FosB, a metallothiol transferase from Staphylococcus epidermidis, poses an awkward chemical problem at this site: greasy side chains, mostly on helices, lie among aspartates and glutamates. A nanobody covering such a surface has to contend with carboxylates that are costly to take out of water.

The target sequence: MIKGINHITYSVSNIAKSIEFYRDILGADILVEGETSAYFNLGGIWLALNEEKNIPRSEIKYSYTHIAFTISDNDFEDWYIWLKENEVNILEGRDRDIRDKKSIYFTDLDGHKLELHTGSLEDRLSYYKEAKPHMNFYI

The starting nanobody: QLQLVESGGGLVQAGGSMRLSCAASRNIFLLELGWHRQAPGKQRELVAKIAGRKINYADSVKGRFTISRDNTKNTVYLQMNSLKVEDTAVYYCAAWELGKKEYYWGQGTQVTVSS

Here is the predicted structure of the unmutated complex.
């Protein structure tokens, strides 16, 4: 039985700069720091960074693949202004209904897509069951 | 509500060093944090502020003062080196919630620099 996410690993081009991003901008707690790696607790998830300097990275920007973290609705505006003031690359979001809840899409220094989201799966299911009855719901 | 409590002030000789601390009653991460000071007969002025990677200093303290924070202790610090008599003031910790547009102030701590 799979029991959950054990960790997430990102390949980064500069470990020192990526540590500053995750620690100082995203508020991750640093647990372990090596010469070319680091471990964080970020929102209860083990996030690992491994330095790989000279590899191609252009393809990462062409996919929707991302990790979403939960923030409270009350903190949304604070997070948005915080990310802007810290010159984070904030991406254009998709078209959203108010019932989609709120998101900020952005990247780290190497283009890994990240999301801060105010909703839950339960919020999405309640909305979709009313608005998109053509979908198949198994829950 | 955010409560801010300063400590570490007192009397110091010119050329000396002192570290001020400001303990917050809750998480300080998304906050712009700073130190202000008010000398007798003068208006309150910004000394230093920090928000994520961005740090700003008043020209009068650059190179002598360093602001830092410890998010795990909900504390912001002001390390003051090469102190001058003109640094004598009440030092106030401040926090700003950017999205909610709320300012919070500590009650202040006296710093007196003697010649």
């Amino acid at each position: 039985m799979i029991k959950g996410i054990n960790h997430i690993t990102y390949s980064v081009s500069n470990i020192a700069k990526s540590i500053e991003f995750y620690r100082d901008i995203l508020g991750a707690d640093i647990l372990v720091e090596g010469e070319t790696s680091a471990y964080f607790n970020l929102g209860g998830i083990w996030l690992a960074l491994n330095e790989e300097k000279n590899i191609p990275r252009s393809e990462i920007k062409y996919s929707y693949t991302h990790i979403a973290f939960t923030i409270s609705d009350n903190d949304f505006e604070d997070w948005y202004i915080w990310l802007k003031e810290n010159e984070v690359n904030i991406l254009e979001g998709r078209d959203r209904d108010i019932r989609d809840k709120k998101s900020i899409y952005f990247t780290d220094l190497d283009g890994h897509k990240l999301e801060l989201h105010t909703g839950s799966l339960e919020d999405r299911l309640s909305y979709y069951k009313e608005a998109k009855p053509h979908m198949n719901f198994y829950i | 509500q955010l409560q801010l409590v300063e400590s570490g002030g007192g009397l110091v000789q010119a050329g000396g060093s002192m570290r001020l601390s400001c303990a917050a009653s809750r998480n300080i991460f998304l906050l712009e944090l700073g130190w202000h000071r008010q000398a007798p007969g003068k208006q309150r002025e910004l000394v230093a502020k920090i928000a994520g990677r961005k740090i700003n200093y008043a020209d009068s303290v650059k190179g002598r003062f360093t602001i830092s924070r410890d998010n795990t202790k909900n504390t912001v610090y002001l390390q003051m080196n090469s102190l001058k008599v003109e640094d004598t003031a009440v030092y106030y910790c401040a926090a700003w919630e950017l999205g909610k547009k709320e300012y919070y102030w500590g009650q202040g701590t006296q710093v007196t620099v003697s010649s």

All structures and binding effects here come from computation, not experiment. Residues are numbered sequentially along each chain, not by an antibody scheme, and each variant is made from the best design so far, the parent sequence.

## Variant 1: L30M, G52A, K100Q

If I had to sum up the prediction for L30M, G52A and K100Q in a word, it'd be worse. In CDR1, Met30 keeps leucine's contacts with target Trp79 and Trp82 and adds Asp78, while Ala52 in CDR2 settles against target residues Asp24, Ile25 and Trp82 and makes a backbone hydrogen bond to Asn86. In CDR3, however, Gln100 gives up lysine's salt bridge and backbone hydrogen bond to target Asp78, and neighbouring Gly99 loses its bond too. Those losses may outweigh the new packing, though the mutations cannot be separated.

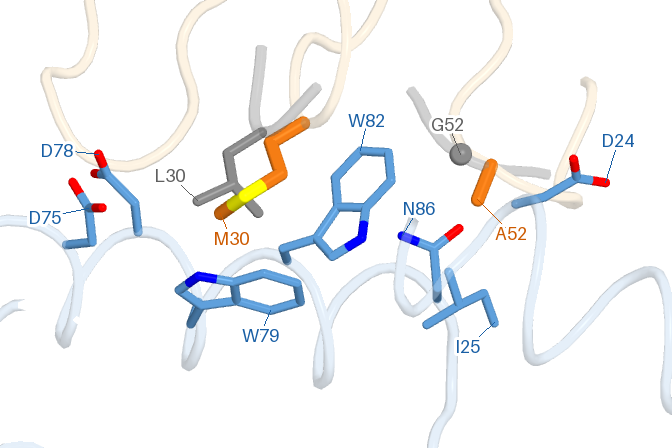
L30M and G52A, old side chains gray and new ones orange, with target residues including Asp24, Trp79, Trp82 and Asn86 in blue. Each close-up shows one of several predicted models, with close polar atoms joined by dashes; the text goes by what most predictions agree on, which may be fewer bonds.

## Variant 2: L98F

The predicted effect of L98F on binding, judged against the parent sequence, is an improvement. Leucine at this CDR3 position rests only on target Ile81; phenylalanine spans Ile81, Trp82 and Glu85. The broader ring presumably buries more of the helix face, enough to offset binder Lys100 letting go of target Asp78. L98F is carried forward.

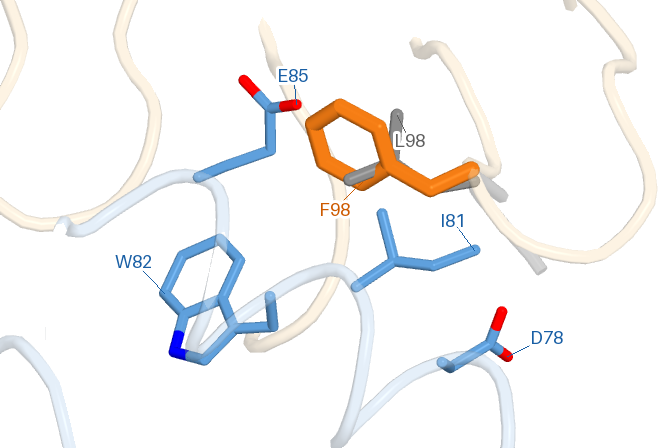
L98F beside target Asp78, Ile81, Trp82 and Glu85.

## Variant 3: L30M, A51W, E97K

In this model, L30M, A51W and E97K appear to leave the nanobody worse at binding FosB. Binder Met30 touches the same residues as leucine, Trp51 in CDR2 lies against target Trp82 and Glu85, and Lys97 in CDR3 pairs with target Asp78. Yet binder Arg53 loses a hydrogen bond to the target's Asn86 backbone, and binder Lys54 switches its salt bridge from target Glu87 to Glu85. I suspect the bulky indole displaces CDR2, but it is not tested alone.

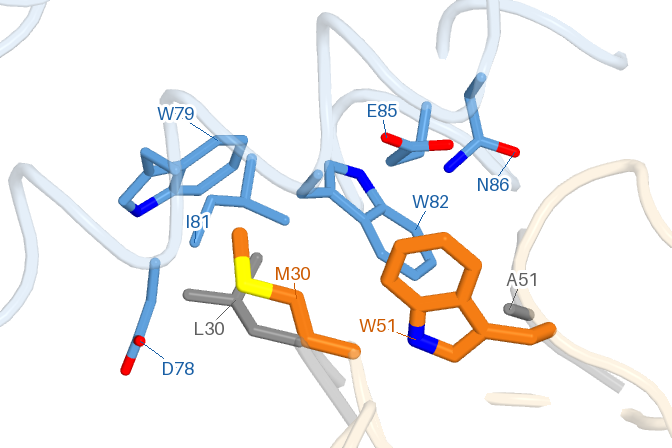
L30M and A51W near target Asp78, Trp79, Trp82 and Glu85.

## Variant 4: L30F, R53E

Summed up briefly, the prediction for L30F with R53E is far worse. In the parent, binder Leu30 sits on target Asp78, Trp79 and Trp82, and binder Arg53 engages target Ile25 and Asn86. The variant cannot be placed reliably, so its contacts explain nothing. A new carboxylate facing an acidic surface is one plausible cause.

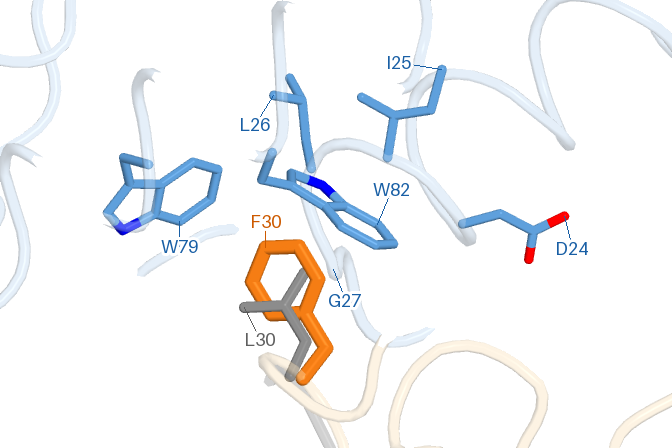
L30F, with the old binder laid onto the new pose, near target Asp24, Ile25, Trp79 and Trp82.

## Variant 5: R53Y, F98R

Against the parent sequence, the computed effect of R53Y and F98R is a reduction in binding. Binder Arg98 keeps phenylalanine's partners and adds a salt bridge to target Glu85. Binder Tyr53, though, leaves target Ile25 and Asn86 for Arg23 and Asp24, and binder Lys54 loses its polar links to target Glu85 and Glu87. The new ion pair apparently cannot pay for the altered CDR2 contacts, the missing ring at 98, or both.

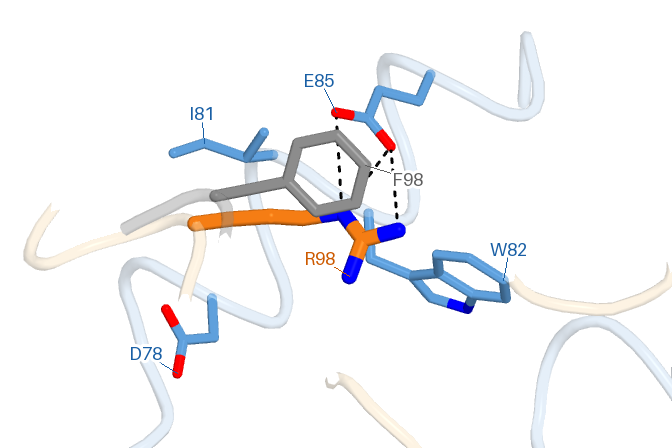
F98R with target Asp78, Ile81, Trp82 and Glu85.

## Variant 6: L30W, R53Y, E97H

As modelled, L30W, R53Y and E97H leave binding no better or worse. Binder Trp30 extends leucine's footprint to target Asp75. This time binder Tyr53 keeps the backbone hydrogen bond to target Asn86 and lies on Glu20, Phe21 and Ile25. Binder His97 removes a negative charge near target Asp78 but hardly reaches it. Binder Phe29, Phe98 and Gly99 all shed contacts, so gains and losses may cancel. The parent stays.

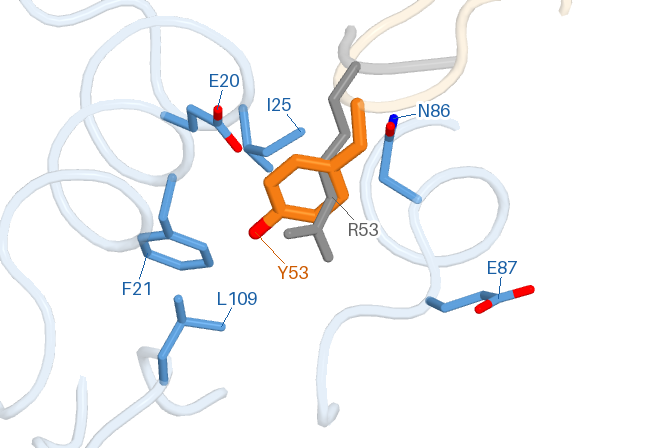
R53Y among target Glu20, Phe21, Ile25 and Asn86.

## Variant 7: G99S

In a word, the prediction for G99S is better. Glycine in CDR3 offers target Asp78 only a backbone hydrogen bond. Serine keeps it, adds another through its hydroxyl and leans on target Glu77, while binder Ala51 closes onto target Trp82. A small hydrogen-bond donor suits a carboxylate, which probably explains the gain. G99S joins the parent sequence.

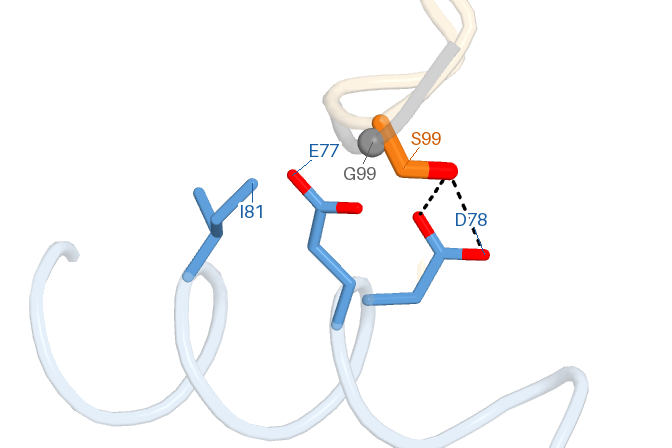
G99S beside target Glu77, Asp78 and Ile81.

## Variant 8: E97K

The predicted effect of E97K, judged against the new parent, is neutral. Binder Glu97 holds a like charge near target Asp78, and lysine turns that into a salt bridge. However, binder Ala51 and Lys54 slip off target Trp82 and Glu85, respectively, and ion pairs often barely repay their desolvation. The variant is set aside.

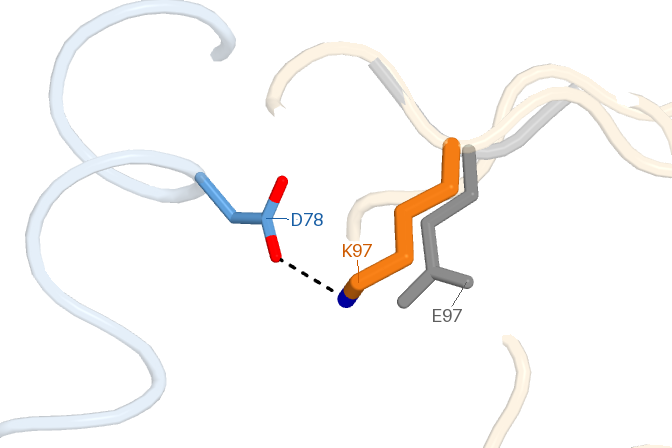
E97K next to target Asp78.

## Variant 9: L33M

In this model, L33M appears to leave binding about where it was. Neither side chain at this CDR1 position makes lasting contact with FosB. Some contacts lapse in the other loops without evident cost, and the parent is unchanged.

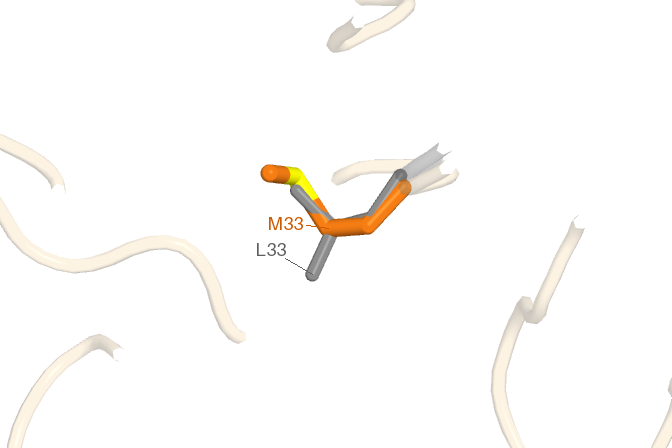
L33M, with no target residue close enough to draw.

## Variant 10: R53A, E97K

My one word for the computed result of R53A with E97K would be better. Binder Ala53 loses arginine's side-chain hydrogen bond to target Asn86, but keeps the backbone bond, stays on target Ile25 and adds Glu20. Binder Lys97 again pairs with target Asp78. Since E97K alone is neutral on this same parent, R53A seems to make the difference, although it may need the lysine. Perhaps alanine holds the useful contacts without the cost of ordering a long side chain. Both mutations are kept.

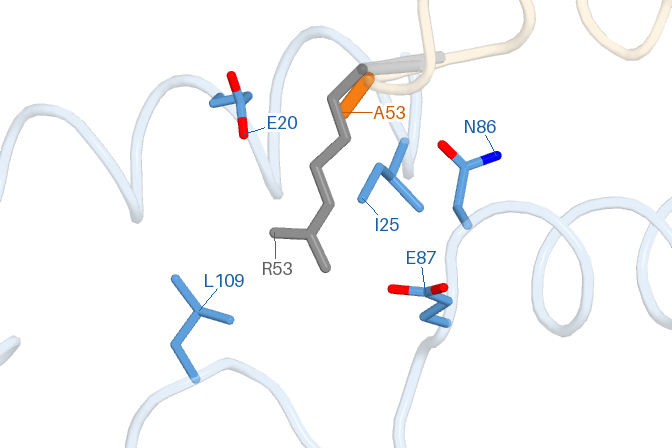
R53A near target Glu20, Ile25, Asn86 and Glu87.

## Variant 11: F29Y

The modelled effect of F29Y on binding, relative to the parent sequence, is a reduction. Phe29 in CDR1 nestles among target Asp24, Leu26, Gly27, Trp79 and Trp82, whereas tyrosine retains only Gly27. Binder Ser99 also loses its backbone bond to target Asp78. I infer that this largely nonpolar niche has neither room nor a partner for the hydroxyl.

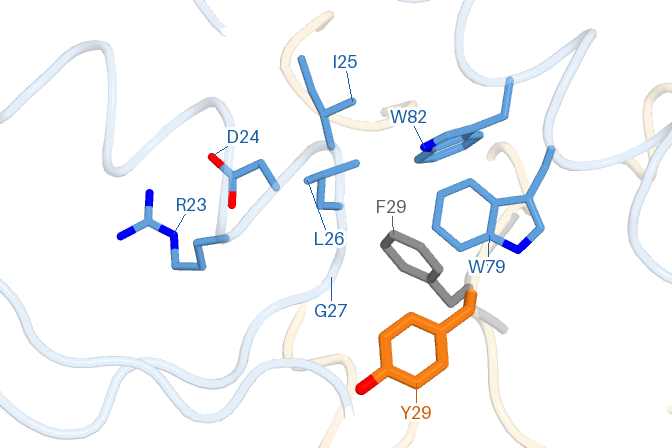
F29Y with target Asp24, Leu26, Gly27, Trp79 and Trp82.

## Variant 12: L31N, E32R, N56D

In this model, L31N, E32R and N56D appear to leave the nanobody slightly better at binding. Arg32 in CDR1 forms a salt bridge with target Glu85, where glutamate had no stable partner, and binder Leu30 gains target Asp75. Binder residue 31 only grazes target Trp82 either way, and residue 56 in CDR2 stays out of contact. The charge reversal is the likeliest contributor, though it is not isolated. All three are carried forward.

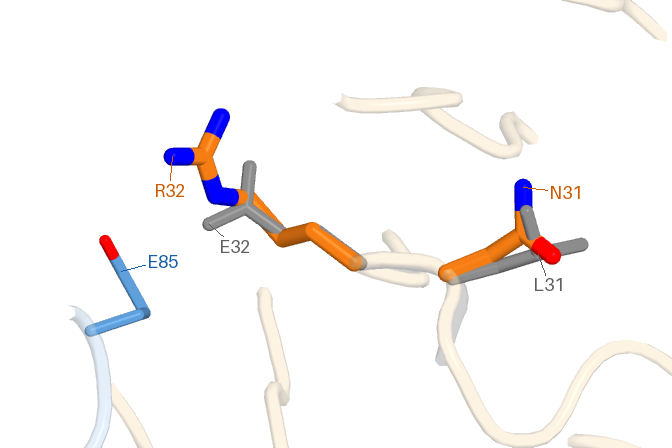
E32R and L31N with target Glu85.

## Variant 13: W96Y

For W96Y, the prediction in a word is neutral. Neither ring at this CDR3 position engages the target consistently, so there is probably little to gain or lose. The parent keeps tryptophan.

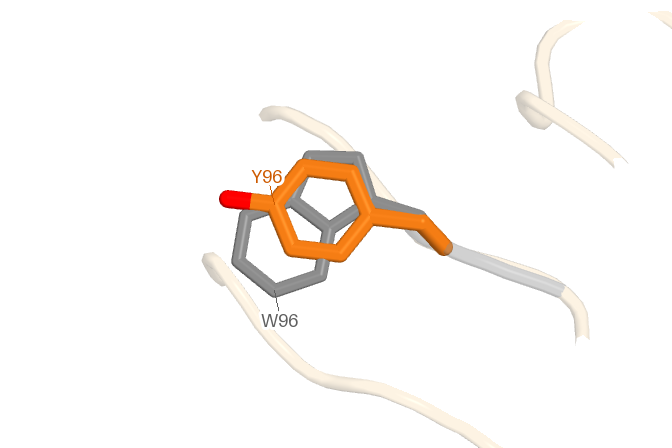
W96Y, with no target residue near enough to show.

## Variant 14: F98L, S99G

Judged against the parent sequence, the predicted effect of the reversions F98L and S99G is reduced binding. Binder Leu98 touches target Ile81 and Glu85 but misses Trp82, and binder Gly99 loses serine's hold on target Glu77 and Asp78. Binder Leu30 also comes away from target Asp75 and Asp78. This agrees with the separate gains from L98F and G99S, and both stay.

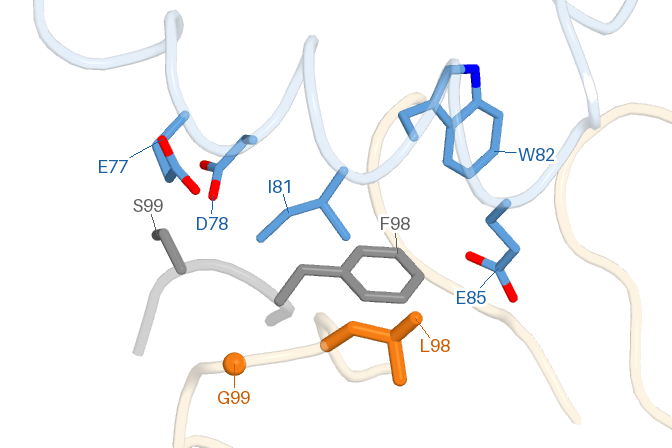
F98L and S99G beside target Glu77, Asp78, Ile81, Trp82 and Glu85.

## What FosB asks of a binder

The best design is variant 12, carrying L31N, E32R, R53A, N56D, E97K, L98F and G99S. It is predicted to bind far better than the start, with a confidently modelled interface.

Its sequence: QLQLVESGGGLVQAGGSMRLSCAASRNIFLNRLGWHRQAPGKQRELVAKIAGAKIDYADSVKGRFTISRDNTKNTVYLQMNSLKVEDTAVYYCAAWKFSKKEYYWGQGTQVTVSS

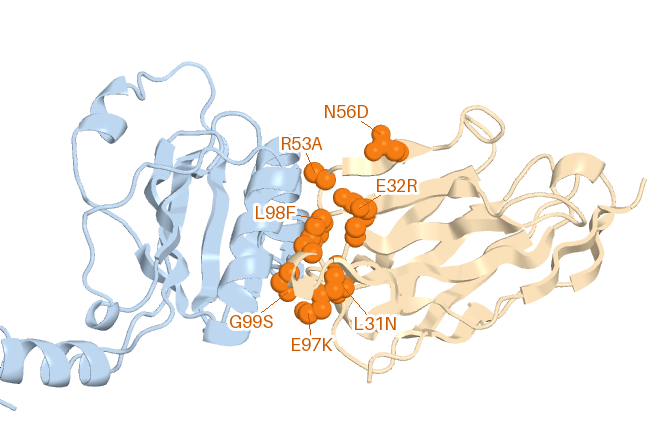
The final complex, target pale blue and binder pale orange, with side chains that differ from the start as orange spheres.

The predictions favor a hydrophobic centre built around target Trp82. The binder supplies Phe29 between the target's Asp24–Gly27 stretch and its Trp79 and Trp82, Leu30 on the same tryptophans, and Phe98 across target Ile81, Trp82 and Glu85.

Around that centre they favor small binder residues: serine at 99, donating hydrogen bonds to target Asp78, and alanine at 53, with its backbone bonded to target Asn86. Positive side chains at binder positions 32, 54 and 97 meet target Glu85, Glu87 and Asp78, respectively, though an added salt bridge alone need not improve predicted binding.

The clearest thing to avoid is a hydroxyl on the ring at binder position 29. Tryptophan at 51, glutamate at 53 and arginine at 98 are also suspect, but appear only alongside other mutations. Conservative swaps at the noncontacting binder positions 33 and 96 bring no predicted gain.